The target is a DUF7344 domain-containing protein.

Target sequence: MDEERLRDVLEAVEAMESDASPDVLLDVLSDRYARYVLYHLSDESTATLDALADTATGLAATESGAIATPGDREEIRVRLYHLVLPKLDAAGYLEFDSETRTVERGDIPAVIRELLRNA

Starting nanobody binder, numbered sequentially along the chain: QVQLQESGGGLVQAGGSLRLSCAASGNTSGISPAGWYRQAPGKEREFVASIDKKGLALYADSVKGRFTISRDNAKNTVYLQMNSLKPEDTAVYYCAVYDKRRTGFFRRSKYWGQGTQVTVSS

Backbone model:
């Protein structure tokens, strides 16, 4: 997604009365692993860390044209647990329970849902 | 540049304990999380434990309940307390830290230490 299109999307978000800060939306939309998590949650209202790691590993491999290794999956799982899921939880887009390693879909802005559907 | 120095490895009998340390130096401002990996002879390197700056930890199932990861943010040092050691824990243990600002494959976005040998005799 180029920057000009992202700017247009954010202007549309303001017109849609989104509660999300434009800075938060940009941070999330620029993070590929955040997009992969939200993509998974567009179809599933709950997920485990392991299910999210599987989805993120598959999507990253597809985008890179590489075959993912078990080591790649574990490294993605570490990033999800420590960086990506806490960020999305703080934004309100999901609820992350680090003890049970589960997430529940939160209030994902409509503009993000539309961008992920059309991507 | 980030440099990582592991210490605390050695020879220990089964059932014993060791504490590994990993001190980070250089440009450490953007690195989190940090973790431990291990590689036994003839095997792939495998995840052991990881911890973020807030102290949230993730463990491999094979070490859960026996190993404890912790960190001292003021010293930029990460620790791995290894209890109830088994011969299967014998490996070279590597410290790694992530640069959270990089989004490539994780192997290319980490800094690695040189490793410290842990040998658990039966």
């Amino acid at each position: 997604m180029d920057e000009e299109r992202l700017r247009d999307v954010l202007e549309a978000v303001e017109a849609m009365e989104s509660d999300a800060s434009p800075d938060v939306l940009l941070d999330v939309l620029s993070d590929r692993y955040a997009r992969y998590v939200l993509y998974h949650l567009s179809d599933e209202s709950t997920a485990t860390l392991d299910a999210l790691a599987d989805t993120a590993t598959g999507l990253a491999a597809t985008e890179s044209g590489a075959i993912a290794t078990p080591g790649d999956r574990e490294e993605i799982r570490v990033r999800l647990y420590h960086l990506v899921l806490p960020k999305l939880d703080a934004a309100g887009y999901l609820e992350f329970d680090s003890e049970t390693r589960t997430v529940e879909r939160g209030d994902i802005p409509a503009v993000i849902r539309e961008l992920l559907r059309n991507a | 540049q980030v440099q990582l120095q592991e210490s605390g490895g050695g020879l220990v009998q089964a059932g014993g304990s060791l504490r590994l340390s990993c001190a980070a130096s250089g440009n450490t401002s953007g690195i989190s999380p940090a973790g431990w990996y291990r590689q036994a002879p003839g095997k792939e390197r495998e995840f052991v434990a990881s911890i973020d700056k807030k102290g949230l930890a993730l463990y491999a199932d094979s070490v859960k309940g026996r190993f404890t990861i912790s960190r001292d943010n003021a010293k930029n040092t990460v620790y791995l307390q290894m209890n109830s050691l088994k011969p299967e824990d014998t490996a070279v243990y590597y410290c790694a830290v992530y640069d959270k600002r990089r989004t490539g494959f994780f192997r290319r976005s980490k800094y690695w230490g040189q490793g410290t040998q842990v040998t658990v005799s039966s």

All structures and outcomes here are computed predictions, and none has been tested by experiment.

## Candidate 1

Problem: Is Leu58Trp/Tyr59Trp/Asp99Tyr predicted to compromise binding relative to the starting design?

Solution: Yes, it compromises predicted binding. In the binder's CDR2 loop, Leu58 nestles among target Arg77, Val78, Tyr81 and Arg101, while binder Tyr59 and Asp99 only graze the target. With the larger aromatic side chains, no reliable binding arrangement emerges. Crowding is plausible, but no single swap can be blamed.

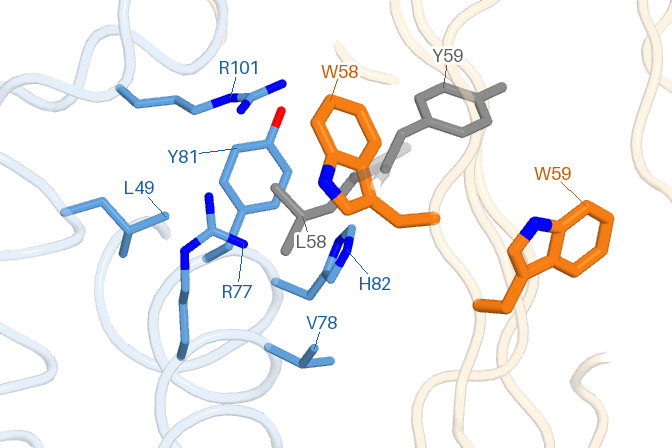
Leu58Trp/Tyr59Trp near target Arg77, Val78, Tyr81 and Arg101, with old side chains gray, new ones orange and target residues blue. Dashes in these pictures mark polar contacts in a single prediction; the text goes by what most predictions agree on, which may be fewer bonds.

## Candidate 2

Problem: Evaluate Asp52Leu/Lys110Tyr: better binder, worse binder, or equivalent?

Solution: A worse binder, by prediction. Binder Asp52 in CDR2 rests against target His82, and Lys110 in CDR3 forms a salt bridge with target Glu75. The swaps remove both binder charges and leave its placement uncertain. Either could be responsible, and neither is kept.

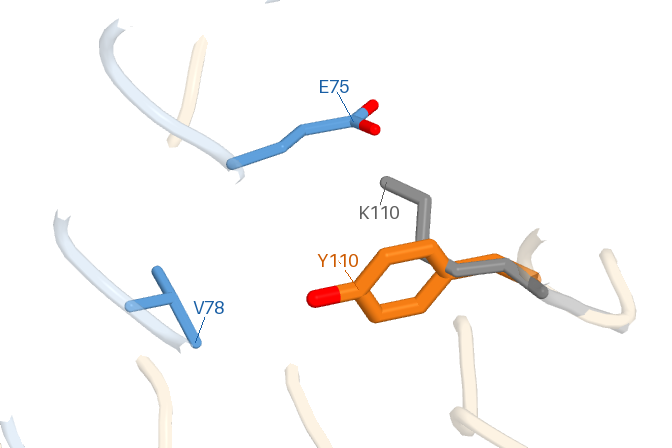
Lys110Tyr overlaid on the earlier pose, beside target Glu75 and Val78.

## Candidate 3

Problem: Which better describes Asp52Trp/Leu56Ile: a stronger binder than the starting design, or a weaker one?

Solution: A weaker one is predicted. Binder Asp52 and Leu56 lie against target His82 and Tyr81, respectively. Tryptophan adds considerable bulk, and isoleucine branches closer to the backbone than leucine. Either might spoil the fit of CDR2 against this target helix, but there is no dependable complex to inspect.

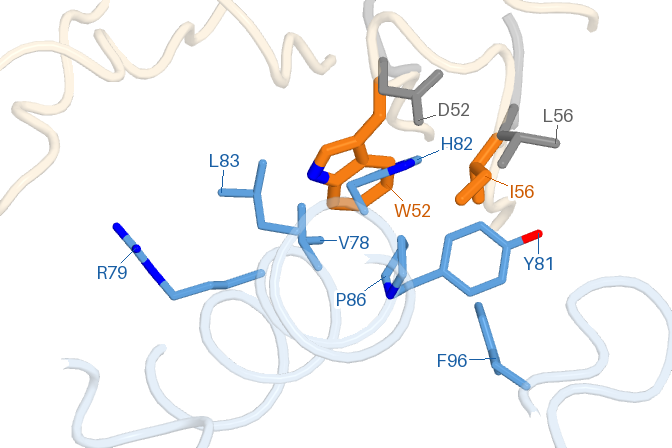
Asp52Trp/Leu56Ile overlaid on the earlier pose, near target Tyr81 and His82.

## Candidate 4

Problem: Say what Ser50Pro does to the interaction with the target.

Solution: It loosens the modelled interaction, so the starting design stays. Ser50 in the binder's CDR2 hydrogen-bonds to target His82. Proline has no hydroxyl and also constrains the backbone, either of which could explain why this candidate finds no clear position on the target.

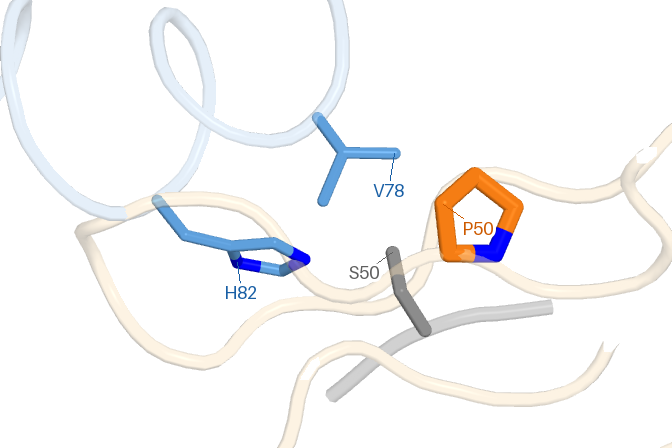
Ser50Pro overlaid on the earlier pose, beside target Val78 and His82.

## Candidate 5

Problem: Would you expect Ser32Ala/Pro33Tyr to help this binder engage the target?

Solution: Yes, it is predicted to help, and this becomes the best design so far. In CDR1, position 32 only brushes target Leu83, whether serine or alanine. Binder Pro33 touches target His82 and Leu83, whereas the tyrosine lies across Val78, Arg79 and His82.

Elsewhere, binder Tyr37 and Asp52 gain hydrogen bonds to target Glu75 and His82, respectively, and binder Phe47 reaches target Glu74. The broad ring may seat the binder better along the helix, although the two swaps are not separated here.

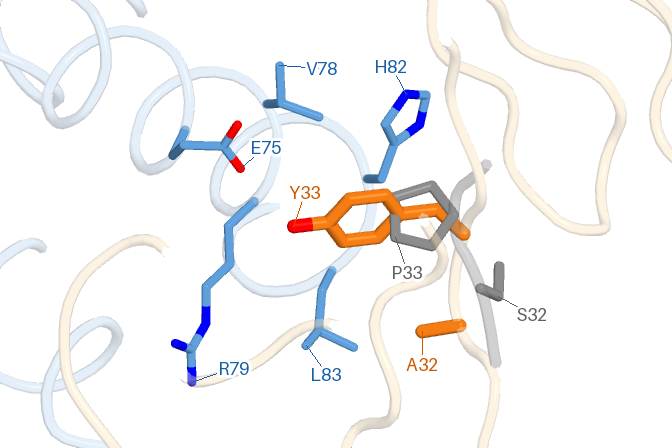
Ser32Ala/Pro33Tyr with target Val78, Arg79, His82 and Leu83.

## Candidate 6

Problem: If we introduce Ser50Asn/Tyr98Met, should we expect the binder to improve?

Solution: No, expect a steep decline. Binder Ser50 hydrogen-bonds to target His82, while Tyr98 in CDR3 hydrogen-bonds to target Arg79 and leans on both it and Leu83. Asparagine is polar but longer than serine, and methionine lacks tyrosine's ring and hydroxyl. No convincing complex forms, possibly because both sites are disturbed.

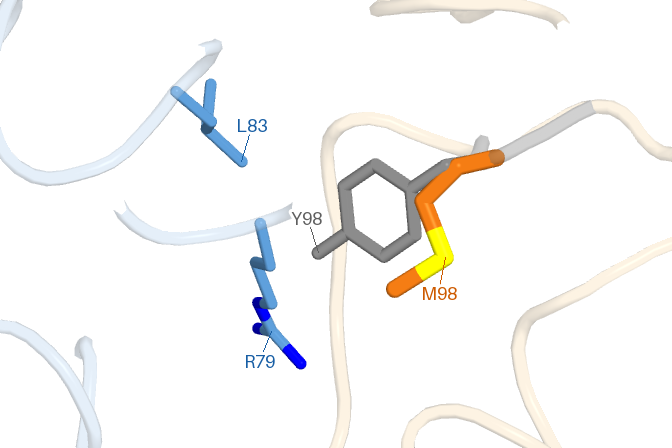
Tyr98Met overlaid on the earlier pose, beside target Arg79 and Leu83.

## Candidate 7

Problem: Does Leu56Arg compromise predicted binding relative to the best design so far?

Solution: No, it is a large predicted improvement and is carried forward. By this stage, binder Leu56 only skims target Tyr81, His82 and Ser98. Arginine makes fuller contact with target Tyr81, Pro86 and Ser98. Its long chain and polar tip probably suit this patch where helix residues meet a loop, though no salt bridge appears.

The binder also shifts. Its Ser50 now presses on target His82, and its Ala57 backbone regains a hydrogen bond to target Tyr81. Binder Tyr33 and Tyr98 lose their packing against target Arg79.

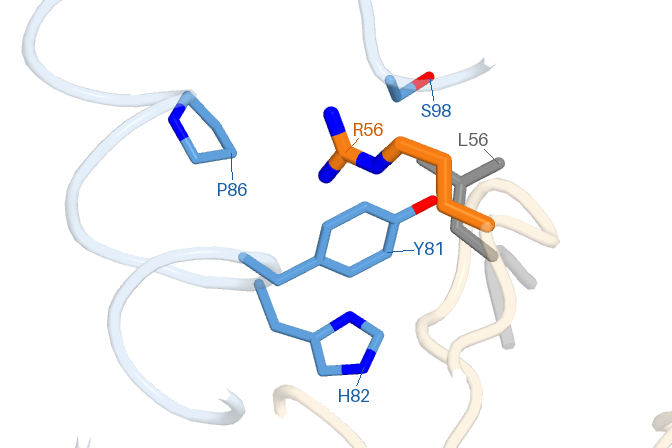
Leu56Arg with target Tyr81, His82, Pro86 and Ser98.

## Candidate 8

Problem: Evaluate Tyr33Ser: better binder, worse binder, or equivalent?

Solution: A much worse binder is predicted. Binder Tyr33 now covers target Val78, His82 and Leu83. Serine keeps a hydroxyl but cannot span that largely nonpolar surface, and the binder no longer docks reliably. This single swap suggests that the ring's packing is important.

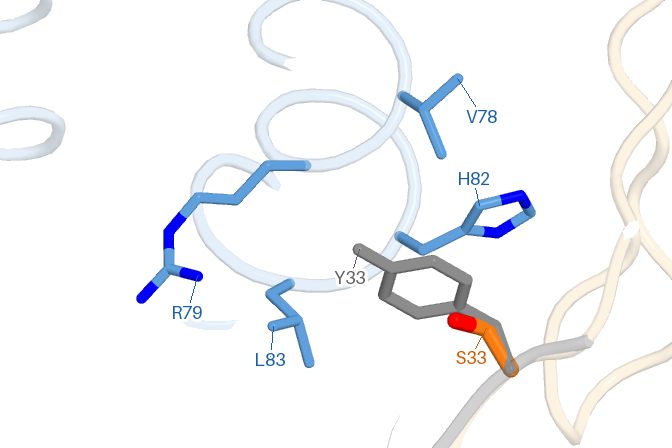
Tyr33Ser overlaid on the earlier pose, near target Val78, His82 and Leu83.

## Candidate 9

Problem: Which better describes Tyr33Phe/Tyr98Glu: a stronger binder than the best design so far, or a weaker one?

Solution: Neither; its predicted binding is about equivalent, and the swaps are not kept. Binder Phe33 covers target Val78, His82 and Leu83 just as tyrosine does, suggesting that the hydroxyl is dispensable. Binder Tyr98 has no consistent contact at this stage, whereas Glu98 forms a salt bridge with target Arg79. The pair brings no net gain, perhaps because stripping water from the charges offsets their attraction.

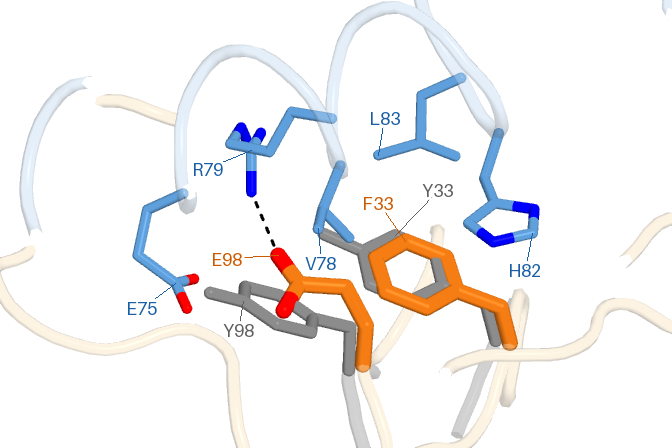
Tyr33Phe/Tyr98Glu with target Val78, Arg79, His82 and Leu83.

## Candidate 10

Problem: Say what Ala32Pro/Leu58Tyr does to the interaction with the target.

Solution: It greatly loosens the predicted interaction. Binder Ala32 has only glancing contact with target Leu83, but binder Leu58 sits among target Arg77, Val78, Tyr81 and Arg101. The candidate has no well-defined placement. Tyrosine may fit poorly in the leucine's space, proline may distort CDR1, or both.

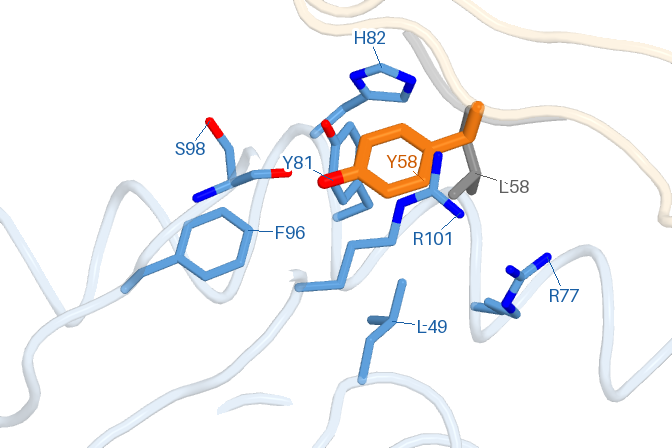
Leu58Tyr overlaid on the earlier pose, near target Arg77, Tyr81 and Arg101.

## Candidate 11

Problem: Would you expect Asp52Phe/Ala57Pro/Leu58Tyr to help this binder engage the target?

Solution: No, it is expected to hinder engagement severely. Phenylalanine cannot replace the hydrogen bond from binder Asp52 to target His82. Proline removes the amide hydrogen at binder position 57, whose backbone bonds to target Tyr81, and tyrosine enlarges the well-packed position 58. Any of these CDR2 changes could account for the lack of a credible complex.

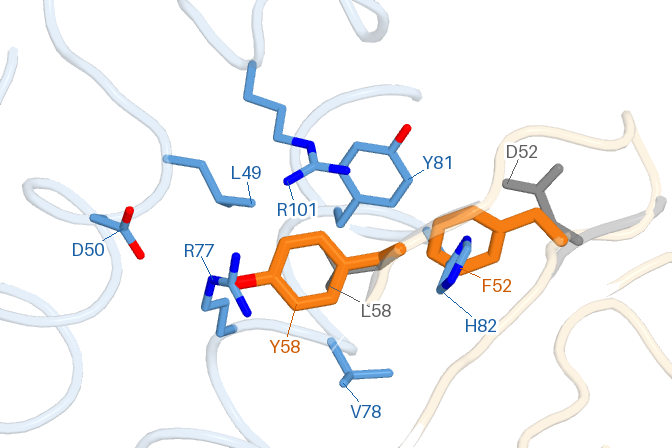
Asp52Phe/Leu58Tyr overlaid on the earlier pose, near target Arg77, Val78, Tyr81 and His82.

## Candidate 12

Problem: If we introduce Ser50Ala/Asp52Leu, should we expect the binder to improve?

Solution: No, expect a large decline. Binder Ser50 and Asp52 both hydrogen-bond to target His82, which their nonpolar replacements cannot do. The binder is modelled in a different arrangement, with its Leu52 against target Glu11 and its Ala50 just reaching target Ala15. This suggests that the polar pair helps hold it at the original site.

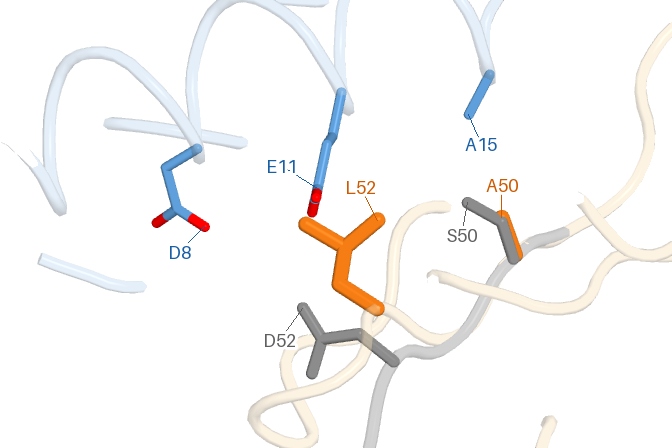
Ser50Ala/Asp52Leu near target Asp8, Glu11 and Ala15, with the old binder overlaid on the new pose.

## Candidate 13

Problem: Does Tyr33Phe/Asp52Asn/Arg56Lys compromise predicted binding relative to the best design so far?

Solution: Yes, predicted binding suffers badly. Each swap is conservative, yet together they leave no trustworthy complex. Phe33 is tolerated in candidate 9, so suspicion falls on the other two. Asparagine removes the negative charge beside target His82, and lysine lacks arginine's flat guanidinium group, which may help it lie against target Tyr81, Pro86 and Ser98. Their separate effects are unknown.

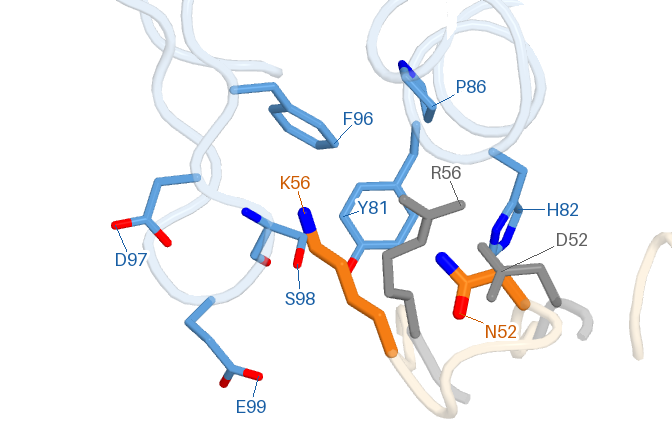
Asp52Asn/Arg56Lys overlaid on the earlier pose, near target Tyr81, His82, Pro86 and Ser98.

## Candidate 14

Problem: Evaluate Leu58Trp: better binder, worse binder, or equivalent?

Solution: A far worse binder, as modelled. Replacing only the leucine that fits among target Arg77, Val78, Tyr81 and Arg101 is enough to make docking uncertain. The site probably has too little room for a large, rigid ring, which also fits candidates 1, 10 and 11.

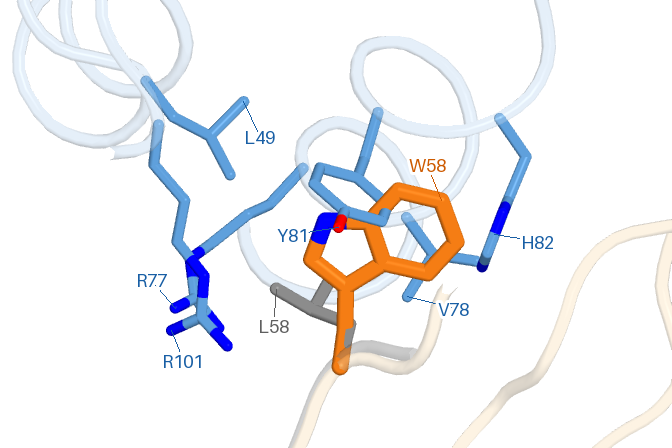
Leu58Trp overlaid on the earlier pose, among target Arg77, Val78, Tyr81 and Arg101.

## Candidate 15

Problem: Which better describes Tyr98Pro/Phe105Gly/Lys110Tyr: a stronger binder than the best design so far, or a weaker one?

Solution: A stronger binder is predicted, and all three CDR3 swaps are carried forward. Binder position 110 trades its salt bridge with target Glu75 for a hydrogen bond and packing against the same residue. Binder position 98 has no lasting contact before or after. Nor does Phe105, although the glycine replacing it lightly touches the target's Tyr33 and Arg79.

The binder shifts, and its Phe106 gains packing against target Ala60 and Ala61, plus a backbone hydrogen bond to target Arg79. Proline and glycine may reshape the loop to allow this, but no swap can be credited alone. Lys110Tyr also occurs in the weaker candidate 2, so Asp52Leu or the different context may explain that result.

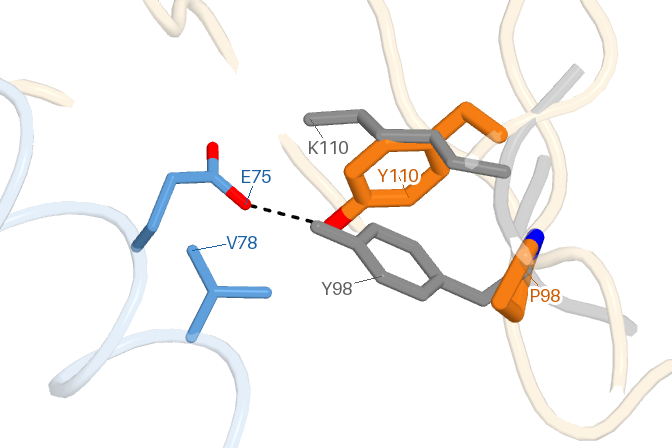
Tyr98Pro/Lys110Tyr with target Glu75 and Val78.

## Candidate 16

Problem: Say what Ser50Gly does to the interaction with the target.

Solution: It sharply loosens the computed interaction. Binder Ser50 both touches and hydrogen-bonds to target His82, and with glycine the binder has no settled position. Glycine frees the backbone whereas proline restricts it, yet both do worse here. The missing serine side chain is the simplest shared explanation.

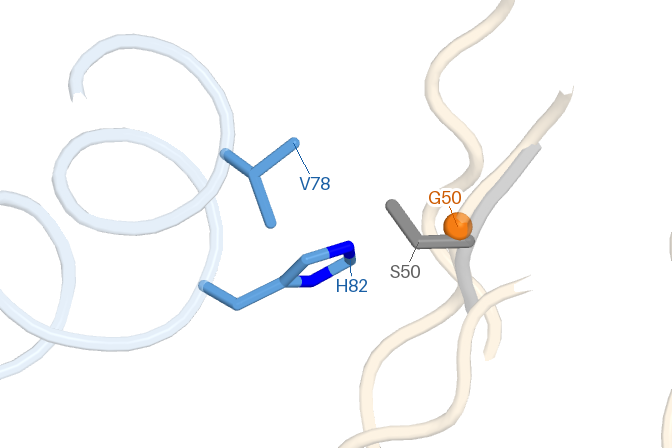
Ser50Gly overlaid on the earlier pose, beside target Val78 and His82.

## Candidate 17

Problem: Would you expect Ser50Asn/Ala57Lys to help this binder engage the target?

Solution: No, it is predicted to hinder engagement greatly. Binder Ala57 bonds to target Tyr81 through its backbone, which lysine could in principle still do, though it adds length and charge. Asparagine at binder position 50 may be too large to take serine's place beside target His82. As in candidate 6, no reliable complex results, but the accompanying swap leaves the cause open.

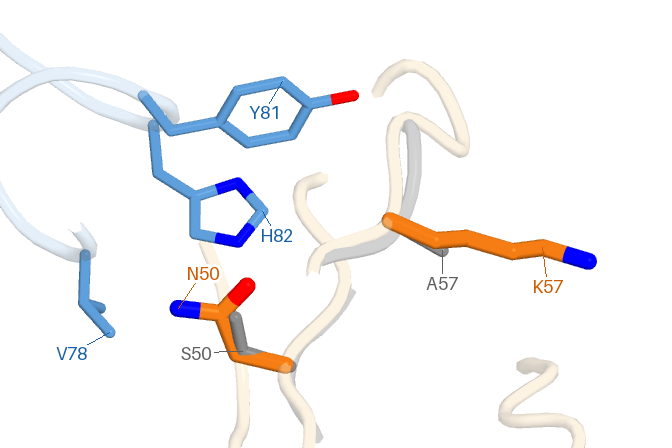
Ser50Asn/Ala57Lys overlaid on the earlier pose, near target Val78, Tyr81 and His82.

## Candidate 18

Problem: If we introduce Ile51Tyr/Ala57Met/Leu58Phe, should we expect the binder to improve?

Solution: No, expect a major decline. In the binder's CDR2, Ile51 grazes target His82, the Ala57 backbone bonds to target Tyr81, and Leu58 rests on target Arg77, Val78 and Tyr81. With all three enlarged, the binder cannot be placed with confidence. That fits the other results for aromatic rings at position 58, although phenylalanine is not tested alone.

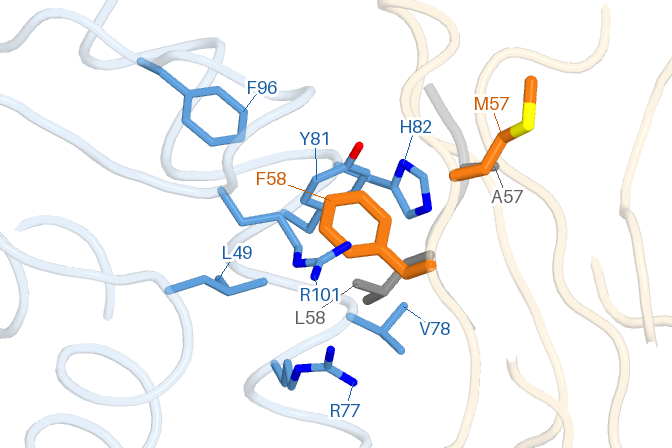
Ala57Met/Leu58Phe overlaid on the earlier pose, near target Arg77, Val78 and Tyr81.

## What this target wants

The best design overall is candidate 15, which carries Ser32Ala/Pro33Tyr/Leu56Arg/Tyr98Pro/Phe105Gly/Lys110Tyr. It is predicted to bind far better than the starting design, and its interface is modelled with confidence.

Final sequence: QVQLQESGGGLVQAGGSLRLSCAASGNTSGIAYAGWYRQAPGKEREFVASIDKKGRALYADSVKGRFTISRDNAKNTVYLQMNSLKPEDTAVYYCAVPDKRRTGGFRRSYYWGQGTQVTVSS

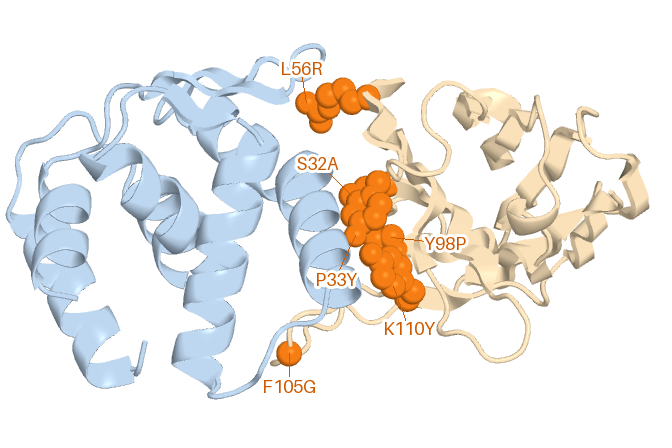
The whole final complex, with the target pale blue, the binder pale orange and side chains that differ from the start as orange spheres.

The predictions favor a binder that grips the target helix around Val78, Tyr81 and His82. They call for a small hydroxyl side chain at binder position 50, where serine joins Asp52 in hydrogen-bonding to target His82. Every candidate that changes Asp52 does worse, though each also carries another swap.

Around this polar pair, the predictions favor an aromatic ring at binder position 33 to cover target Val78, His82 and Leu83, and arginine at 56 to reach target Tyr81, Pro86 and Ser98. Alanine at 57 supplies a backbone bond, and leucine at 58 fits against target Arg77, Val78 and Tyr81.

CDR3 appears more open to change. In the favored arrangement, binder Phe106 lies on an alanine-rich target patch of Ala60, Ala61, Ala66 and Ala68, binder Arg107 forms a salt bridge with target Asp72, and binder Tyr110 hydrogen-bonds to target Glu75.

The predictions argue against shrinking binder position 33 to serine, placing an aromatic ring at 58, or removing the polar groups at 50 and 52. They also caution against assuming that conservative swaps are harmless or that an added salt bridge will help.